Our target is a YlxR family protein from Actinomycetota, a small bacterial protein; the chain shown may be only one domain of it.

Target sequence: MTPRRTCIGCRRVRPQDELVRVARTAQGELVLSRRQPGRGAWLCPGSPVCLAAAERRGGFARALRASVSAEAVATLRERLGA

The binder is an antibody Fv, a VH and a VL domain, and it begins as the first reference:

Starting VH and VL: VH: QVQLVQSGAEVKKPGASVKVSCKASGYTSTSYRMVWVRQAPGQGLEWMGDLNYPSGRAFYSENFKGRVTMTRDTSTSTVYMELSSLRSEDTAVYYCARIPFMTLYFAHWGQGTLVTVSS VL: DIQMTQSPSSLSASVGDRVTITCQASQDVDDNLSWYQQKPGKAPKLLIYYADRLADGVPSRFSGSGSGQDYTLTISSLQPEDFATYYCLQSNSKPSTFGQGTKLEIK

Predicted structure:
């Protein structure tokens, strides 16, 4: 039974196997990771709309319960291909 | 249905430059990264760097940083890799590959471009 | 840089054999590990992504497993068309790095 997670962009709940997980490293970097320890921020796969909504709403900082720099988000965007 | 078509084989002299093109076609998002990978004869695969297609920004392997430049032309859906100051050890097949949006794997590959550097 | 070490470097096997190829990373790559098949004169082809997910159009005899630093590609019943070189790739950290390859020869 796969845990269910909320997309931080559109706020729909889905099985976590159907979502992309972003984690925050100890160095404050945002990475695509299913297993990086700590809290995850979950997004609909392949959705630029969900990514943009998450950024606009401060969804990463809220989901990760940590400060998230503008640089970390910009680096994530480059890593995702946006 | 994504296709990546690369420019044809090149023969170059040491010290010259080569610019290989990779044209994307098919019904695909413009949000992706393009990676370049080379393979010397009888050798393994070597990552050269990748380019974020929307932004045009690239990250290069330190092994090539001073000699490789990656660019793109959004009007033709084409990505370029230019390698300068060619040496005989740069003789290799050069591949482009597409990394789909929000992924980390090389899903679609071009056919390869043989670059031969000889005096 | 993360170093990827494949084992074995080459092997010979018979049609119908179960074949296992391993890939060891110098640090945890968090399942950001993919496997590629390359036949002579051809571009590499994606087989497995995220350690254990089968790419579209790849026969189900191919499977991936592992986590952390240790990953495995398995071919459950070797077929003649599986003669190729196999590469793992970590894409957890830049630079992305390939294993050195495993050449699979049919006995």
């Amino acid at each position: 039974m796969t845990p269910r997670r909320t997309c931080i962009g559109c706020r729909r709940v889905r099985p976590q196997d159907e979502l992309v997980r972003v984690a925050r490293t100890a160095q404050g970097e945002l990475v695509l990771s299913r297993r990086q320890p700590g809290r995850g921020a979950w997004l609909c796969p392949g959705s630029p709309v969900c990514l943009a909504a998450a950024e606009r709403r401060g969804g990463f900082a809220r989901a990760l319960r940590a400060s998230v720099s503008a640089e970390a988000v910009a680096t994530l965007r480059e890593r995702l291909g946006a | 249905q994504v296709q990546l078509v690369q420019s044809g084989a090149e023969v170059k002299k040491p010290g010259a430059s080569v610019k290989v093109s990779c044209k994307a076609s098919g019904y695909t998002s413009t949000s992706y990264r393009m990676v370049w990978v080379r393979q010397a004869p009888g050798q393994g695969l070597e990552w050269m760097g990748d380019l974020n297609y929307p932004s045009g920004r690239a990250f290069y392997s330190e092994n090539f940083k001073g000699r490789v430049t990656m660019t793109r032309d959004t009007s033709t859906s084409t990505v370029y890799m230019e390698l300068s100051s060619l040496r005989s050890e740069d003789t290799a097949v050069y591949y482009c590959a597409r990394i789909p949006f929000m992924t980390l794997y090389f899903a679609h590959w071009g056919q390869g471009t043989l670059v031969t550097v000889s005096s | 840089d993360i170093q990827m070490t494949q084992s074995p470097s080459s092997l010979s096997a018979s049609v119908g054999d179960r074949v296992t190829i391993t890939c060891q990373a110098s640090q945890d790559v968090d399942d950001n590990l993919s496997w590629y098949q390359q036949k002579p004169g051809k571009a590499p082809k994606l087989l497995i992504y995220y350690a254990d997910r089968l790419a579209d159009g790849v026969p189900s005899r191919f499977s991936g497993s592992g986590s952390g630093q240790d990953y495995t590609l398995t071919i459950s019943s070797l077929q003649p068309e599986d003669f190729a070189t196999y590469y793992c790739l970590q894409s957890n950290s830049k630079p992305s790095t390939f294993g050195q390859g495993t050449k699979l020869e049919i006995k």

Residues are numbered sequentially along each chain. Structures and verdicts alike are computed, not measured: each verdict rests on how good a model predicts the interface to be.

What does the site offer? Three things, in the starting model. There is a greasy patch, with target Leu43, Pro45, Pro48 and Leu80, met by VH Phe101 and Met102. There is an acidic residue, target Glu78, met by VH Asn52, Ser55 and Arg57. And there is positive charge: target Arg34 and Arg35 lie near VL, whose Asp28, Asp30 and Asp31 form salt bridges with Arg35, while target Arg79 sits between the two domains. Each step below edits the current reference.

Problem: VH Met102, in CDR-H3, lies against target Leu43, Pro45 and Leu80, and its backbone hydrogen-bonds with that of Leu80. Does Met102 to Leu improve complementarity at the interface with the target?

Solution: No, binding is predicted to worsen, and by a large margin; the reference stays. Leu102 keeps the backbone bond and touches Leu43 and Leu80, but loses Pro45. Elsewhere, the salt bridges from VL Asp28 and Asp30 disappear. Both side chains are greasy, so the likelier issue is shape: Leu is shorter and branched.

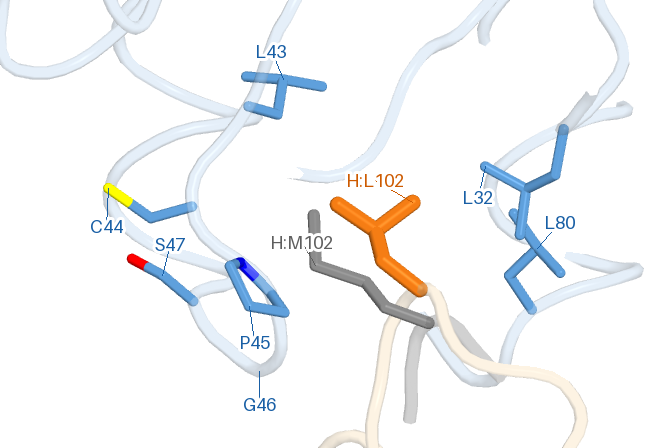
VH Met102 to Leu, with the old side chain in gray, the new one in orange and target residues, including Leu43, Pro45 and Leu80, in blue. Here and below, any dashes link polar atoms that lie close in one sampled model; the text follows the consensus of the predictions, so the two can differ.

Problem: The same VH Met102, with the same contacts, now becomes a polar ring. We would like to know, if possible, whether the Met102 to His variant should be considered a downgrade from the reference.

Solution: Yes, a large predicted downgrade, and the reference stays. The model settles on no reliable arrangement, so there are no new contacts to read. Polar His probably suits this greasy patch poorly.

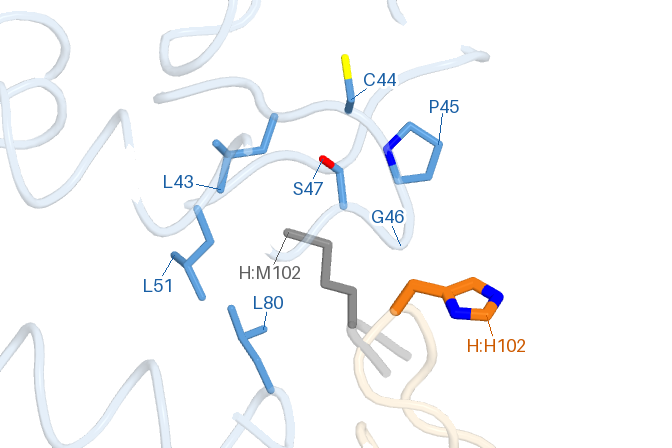
VH Met102 to His, laid onto the earlier design's pose, near target Leu43, Pro45 and Leu80.

Problem: Two edits arrive together in VH. Arg33, in CDR-H1, hydrogen-bonds to the backbone of target Arg79 and rests on Arg79 and Gly81. Phe101, in CDR-H3, covers target Gly46, Ser47, Pro48, Leu80, Gly81 and Ala82. Tell me plainly whether Arg33 to Ser with Phe101 to Tyr helps or harms the binder's predicted binding.

Solution: It harms it, by a large margin, so the reference stays. Again no dependable pose emerges. Ser is far shorter than Arg, and Tyr brings a hydroxyl to a largely greasy surface; either could matter, and this step cannot separate them.

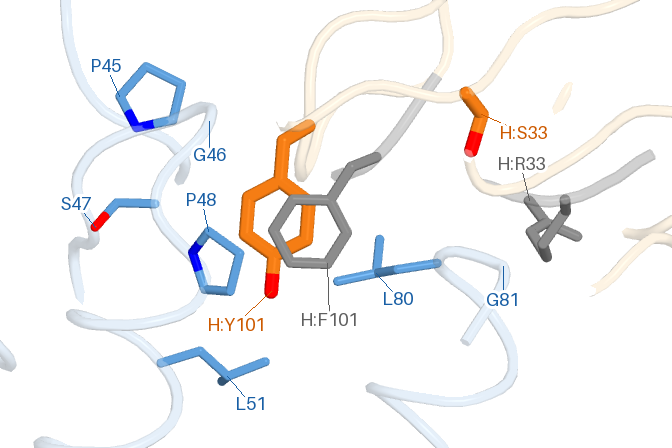
VH Arg33 to Ser and Phe101 to Tyr, near target Pro48, Leu80 and Gly81.

Problem: VH Pro54, in CDR-H2, lies against target Gly81 and Ala82. Might the Pro54 to Ala variant be expected to bind the target more poorly?

Solution: No; it is predicted to bind better, and it becomes the new reference. Ala54 touches only Ala82, yet neighboring VH Asn52 gains a hydrogen bond to the backbone of Ala82, while losing its packing against Glu78. The salt bridges from VL Asp28 and Asp30 to Arg35 also go. Perhaps the smaller side chain gives Asn52 more room.

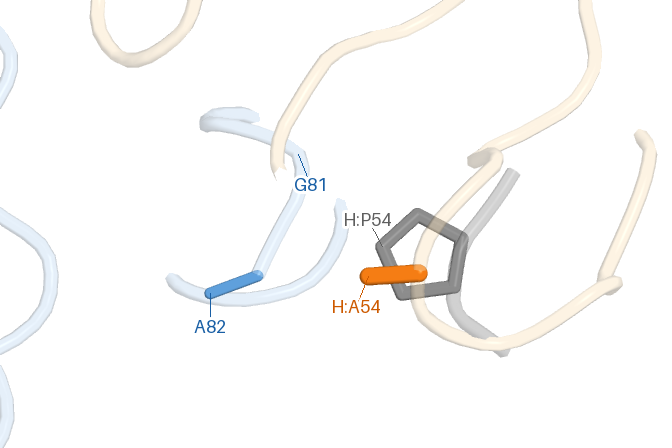
VH Pro54 to Ala, beside target Gly81 and Ala82.

Problem: Now one edit in each domain. VH Ala54 touches target Ala82; VL Asp30, in CDR-L1, hydrogen-bonds to target Ser33. I'd be much obliged if you could tell me whether Ala54 to Leu with Asp30 to Gln improves the predicted affinity of this binder for the target.

Solution: No, predicted affinity drops, and the reference stays. Leu54 still meets Ala82. Gln30 keeps the Ser33 bond and adds packing and a backbone hydrogen bond at target Gln36. VH Leu104, however, loses Arg79. One possible reason is that Gln lacks Asp's negative charge near the target's arginines, but the larger Leu may equally be to blame.

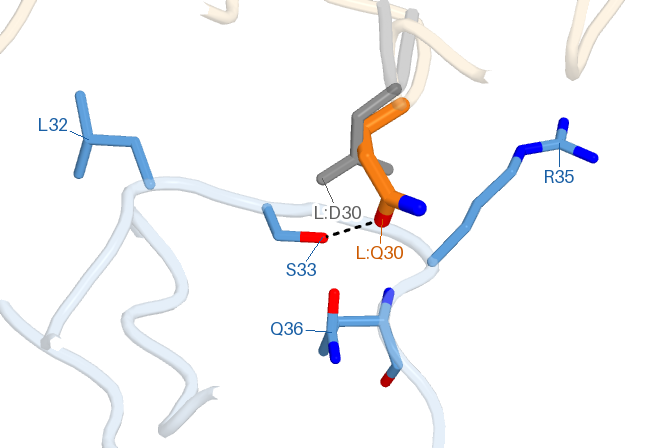
VL Asp30 to Gln, near target Ser33, Arg35 and Gln36.

Problem: VL Lys94 and Ser96, both in CDR-L3, have no steady contact with the target. Does changing Lys94 to Leu and Ser96 to Gly together improve complementarity at the interface?

Solution: Yes, binding is predicted to improve, and this pair joins the reference. Leu94 now lies against target Arg79; Gly96 still touches nothing. VH Asn52 regains packing on Glu78, though VH Leu104 and the backbone of VL Asn92 let go of Arg79. Removing a positive Lys near a positive Arg plausibly helps, but the two edits are not separated.

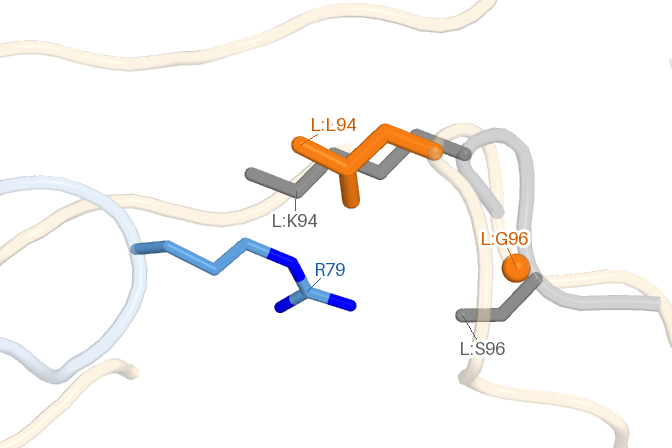
VL Lys94 to Leu and Ser96 to Gly, near target Arg79.

Problem: VH Asn52, in CDR-H2, is busy. It hydrogen-bonds to target Glu78 and to the backbones of Glu78 and Ala82, and it packs against Glu78 and Gly81. Should the Asn52 to Tyr variant be considered a downgrade from the reference?

Solution: Yes, a large downgrade by prediction; the reference stays. No trustworthy pose is found, so the contacts cannot tell us why. Tyr is much bulkier and lacks the amide of Asn, which probably does not suit so closely engaged a spot.

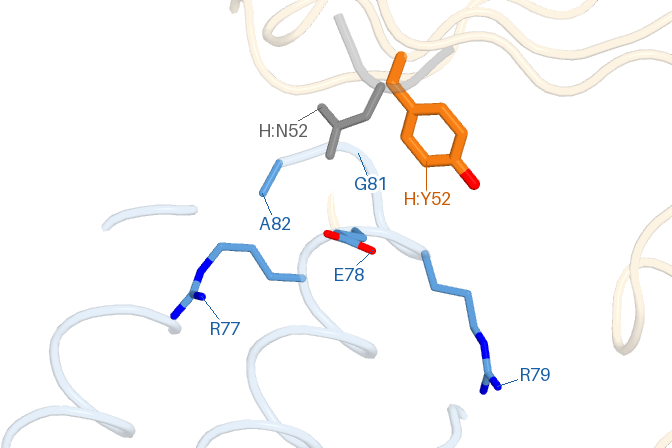
VH Asn52 to Tyr, near target Glu78, Gly81 and Ala82.

Problem: VL Asn32, in CDR-L1, merely grazes target Leu32. Does Asn32 to Tyr help or harm the binder's predicted binding?

Solution: It harms it, and the reference stays. Yet Tyr32 touches more: it rests on target Leu32, Ser33 and Arg34 and hydrogen-bonds to the backbone of Ser33. Meanwhile the backbone of VL Tyr50 loses its bond to Arg34. The contacts do not settle the matter; the bulk of Tyr may cost more than it brings.

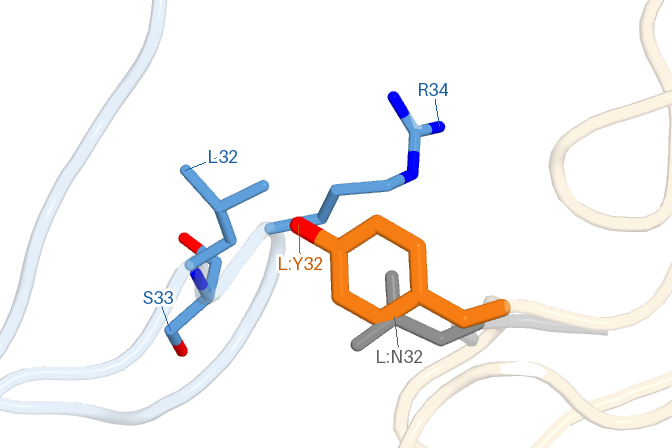
VL Asn32 to Tyr, near target Leu32, Ser33 and Arg34.

Problem: VH Phe101 still covers target Gly46, Ser47, Pro48, Leu80, Gly81 and Ala82. Might a larger aromatic, Phe101 to Trp, be expected to bind the target more poorly?

Solution: Yes, much poorer binding is predicted, and the reference stays. Trp101 keeps every one of those contacts, adds Pro45 and Leu51, and gains a backbone-to-backbone bond with Gly46. VH Asn52 loses its bond to the backbone of Ala82. The longer contact list does not explain the fall; Trp may simply be too large here.

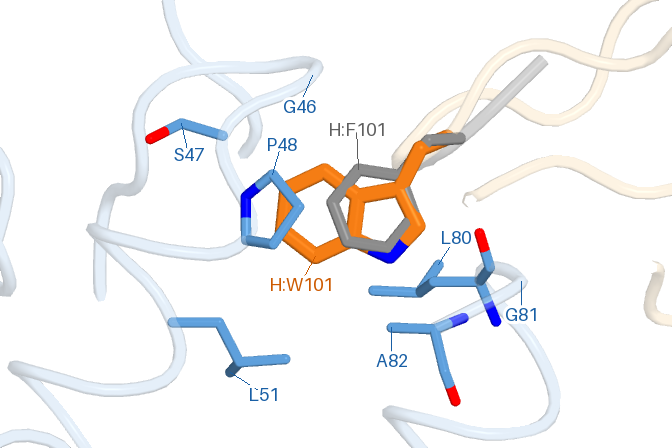
VH Phe101 to Trp, near target Pro48, Leu51, Leu80 and Gly81.

Problem: VH Arg57, in CDR-H2, lies against target Glu78. Does Arg57 to Asn improve the affinity of this binder for the target?

Solution: No, affinity is predicted to hold steady, and the reference stays as it was. Asn57 still packs against Glu78 and now hydrogen-bonds to it, while VH Asn52 loses its own packing there. Asn has no charge to offer Glu78, but its polar group can probably make up for that.

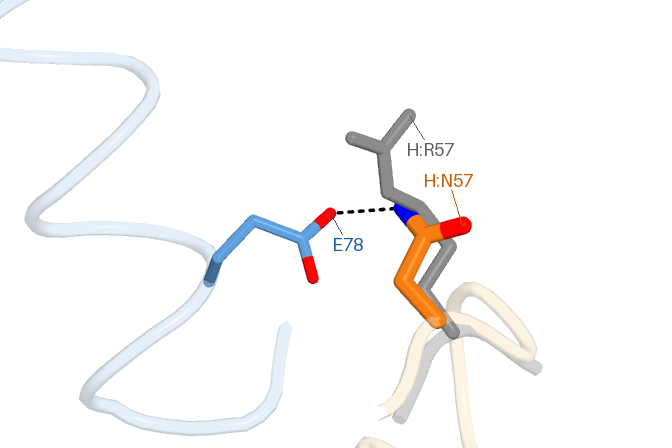
VH Arg57 to Asn, beside target Glu78.

Problem: Again one edit per domain. VH Arg33 hydrogen-bonds to the backbone of target Glu78 and rests on Gly81, with its positive charge close to that of Arg79. VL Leu94 lies against Arg79. Does Arg33 to Asn with Leu94 to Asp improve complementarity?

Solution: No, predicted binding worsens by a large margin; the reference stays. On paper the chemistry looks attractive: Asp94 forms a salt bridge with Arg79, and Asn33 hydrogen-bonds to that residue's backbone. But VH Asn52 loses its bonds to Glu78's side chain and Ala82's backbone. That loss may weigh most, though which edit causes it is unknown.

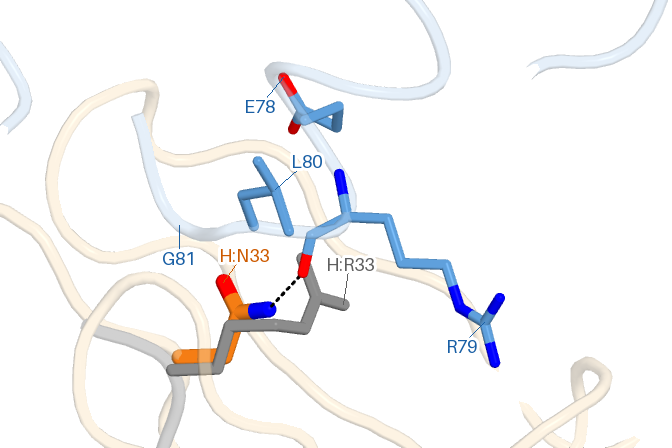
VH Arg33 to Asn, near target Glu78, Arg79 and Gly81.

Problem: VH Ser55, in CDR-H2, hydrogen-bonds to target Glu78; VL Asn92, in CDR-L3, only brushes Arg79. Is the variant with Ser55 to Met and Asn92 to Tyr a downgrade from the reference?

Solution: Yes, a predicted downgrade, and the reference stays. Met55 packs against Glu78 without a hydrogen bond, and Tyr92 has only glancing contact with target Thr25, Gln36 and Arg79. VH Asn52 also loses its bonds to Glu78's side chain and Ala82's backbone. Greasy Met is probably a poor partner for an acid, but the edits came as a pair.

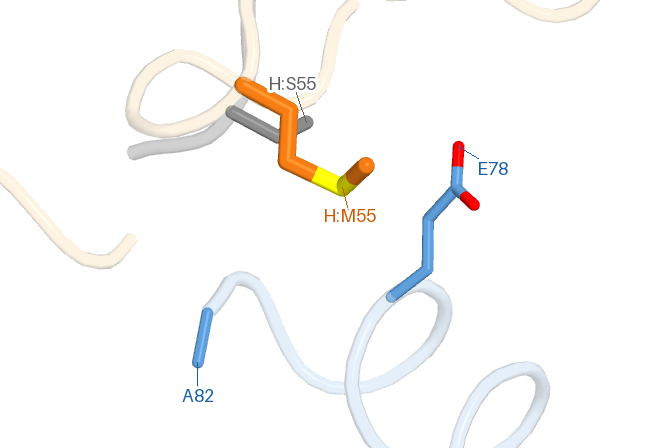
VH Ser55 to Met, near target Glu78 and Ala82.

Problem: Back to VL Asn32, still just grazing target Leu32. Tell me plainly: does Asn32 to His help or harm predicted binding?

Solution: It helps, and the variant becomes the new reference. His32 lies against Leu32 and hydrogen-bonds to its backbone. VL Tyr50 gains a bond to the backbone of Arg34, and VH Phe101 reaches Leu51, while VH Met102 loses packing on Leu80. His offers a ring and polar nitrogens in less bulk than Tyr, which may be why it fares better here.

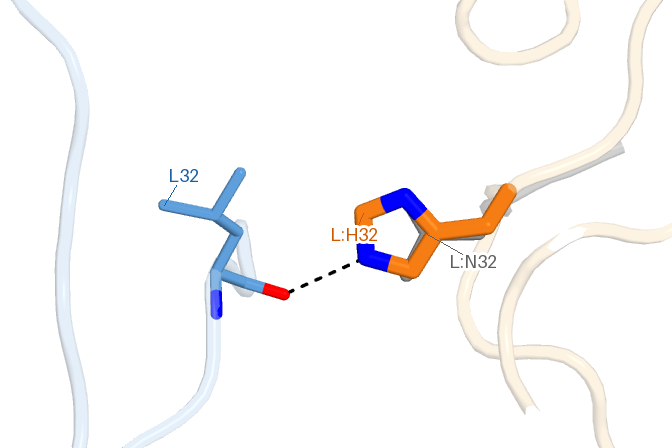
VL Asn32 to His, beside target Leu32.

Problem: VH Phe101 now covers target Gly46, Ser47, Pro48, Leu51, Leu80, Gly81 and Ala82. Might Phe101 to Met be expected to bind more poorly?

Solution: Yes, poorer binding is predicted, and the reference stays. Met101 loses Leu80 and Gly81, and VH Asn52 loses the backbone of Ala82, although VH Met102 regains Leu80. Met is greasy but has no aromatic ring, and probably covers this surface less well.

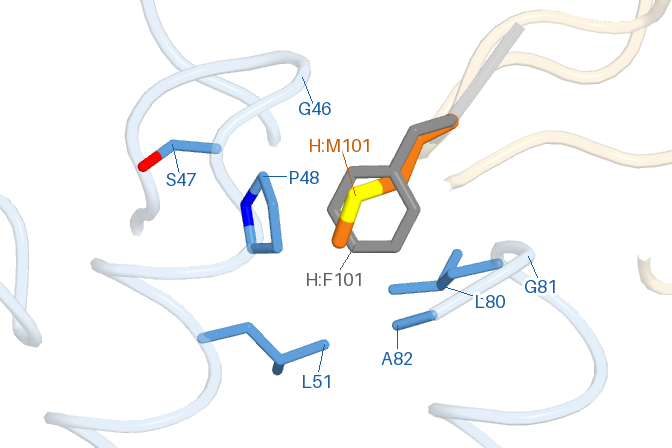
VH Phe101 to Met, near target Pro48, Leu51, Leu80 and Gly81.

Problem: VH Met102 now packs against target Val20, Leu43 and Pro45, and keeps its backbone bond with Leu80. Does Met102 to Val improve the affinity of this binder?

Solution: No, predicted affinity drops sharply, and the reference stays. Val102 touches Val20, Leu32 and Leu80, but loses Leu43, Pro45 and the backbone bond. Val is greasy too, so its shorter reach is the likelier fault.

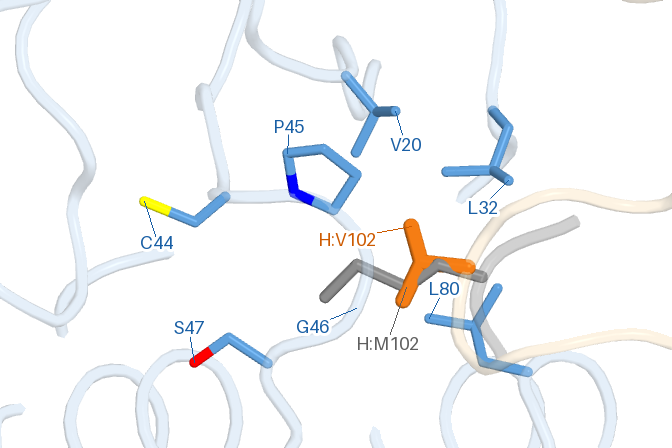
VH Met102 to Val, near target Val20, Leu32, Pro45 and Leu80.

Problem: VL Asn92 still only brushes target Arg79. Does Asn92 to Phe improve complementarity at the interface?

Solution: No, binding is predicted to be unchanged, and the reference stays. Phe92 brushes Arg79 just as lightly. A side chain with so little contact probably has little to gain or lose.

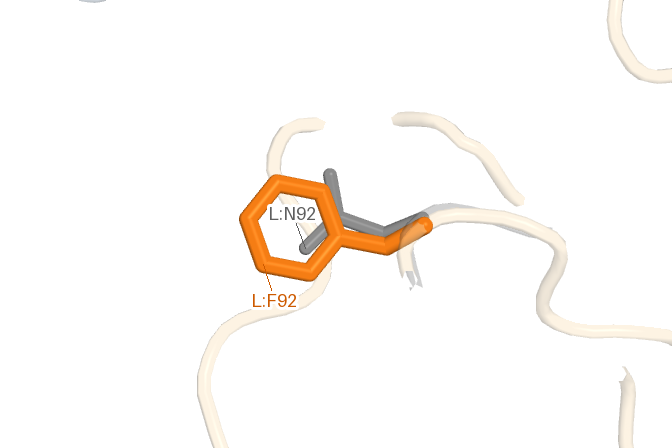
VL Asn92 to Phe, with no target residue close enough to be drawn.

The best design overall is therefore the one with VL His32, which also carries VH Ala54, VL Leu94 and VL Gly96. It is predicted to be far better than the start; whether it truly binds is unknown.

Final VH and VL: VH: QVQLVQSGAEVKKPGASVKVSCKASGYTSTSYRMVWVRQAPGQGLEWMGDLNYASGRAFYSENFKGRVTMTRDTSTSTVYMELSSLRSEDTAVYYCARIPFMTLYFAHWGQGTLVTVSS VL: DIQMTQSPSSLSASVGDRVTITCQASQDVDDHLSWYQQKPGKAPKLLIYYADRLADGVPSRFSGSGSGQDYTLTISSLQPEDFATYYCLQSNSLPGTFGQGTKLEIK

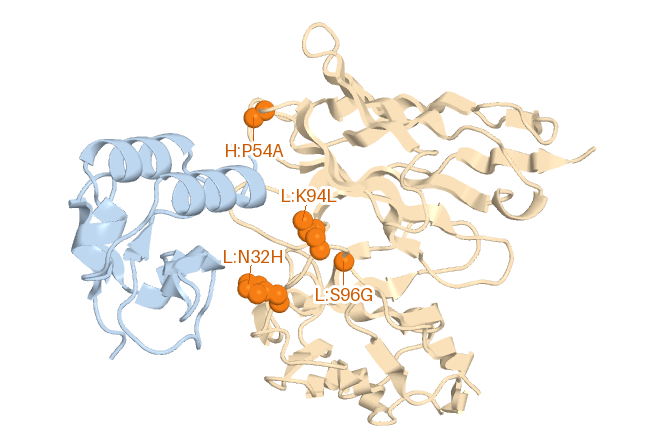
The whole final complex, target in pale blue and binder in pale orange, with the side chains that differ from the start as orange spheres.

So what does this target want from a binder, as far as the predictions go? At VH 102 they favor Met, long and greasy, against Val20, Leu43 and Pro45; Leu, Val and His all fall far behind. At VH 101 they favor Phe: Trp is much worse and Met worse, while Tyr was tried only alongside another edit. Around Glu78 they favor small polar side chains, Asn at VH 52 and probably Ser at VH 55, with Arg or Asn serving equally at VH 57. VH 54 prefers Ala to Pro. Arg33 in VH seems worth keeping, though its replacements never came alone.

On the VL side, position 32 favors His over Asn, and Tyr is worse than Asn. Leu94 and Gly96 help as a pair. Asp31 and Asp52 form salt bridges with the target's arginines in the final model; neither was varied, but negative charge makes sense there. Position 92 matters little.

What should be avoided? Polar or shortened side chains at VH 102, extra bulk at VH 101 and VH 52, and the assumption that more contacts mean better binding: Trp101 and VL Tyr32 both gain contacts and are still predicted to do worse.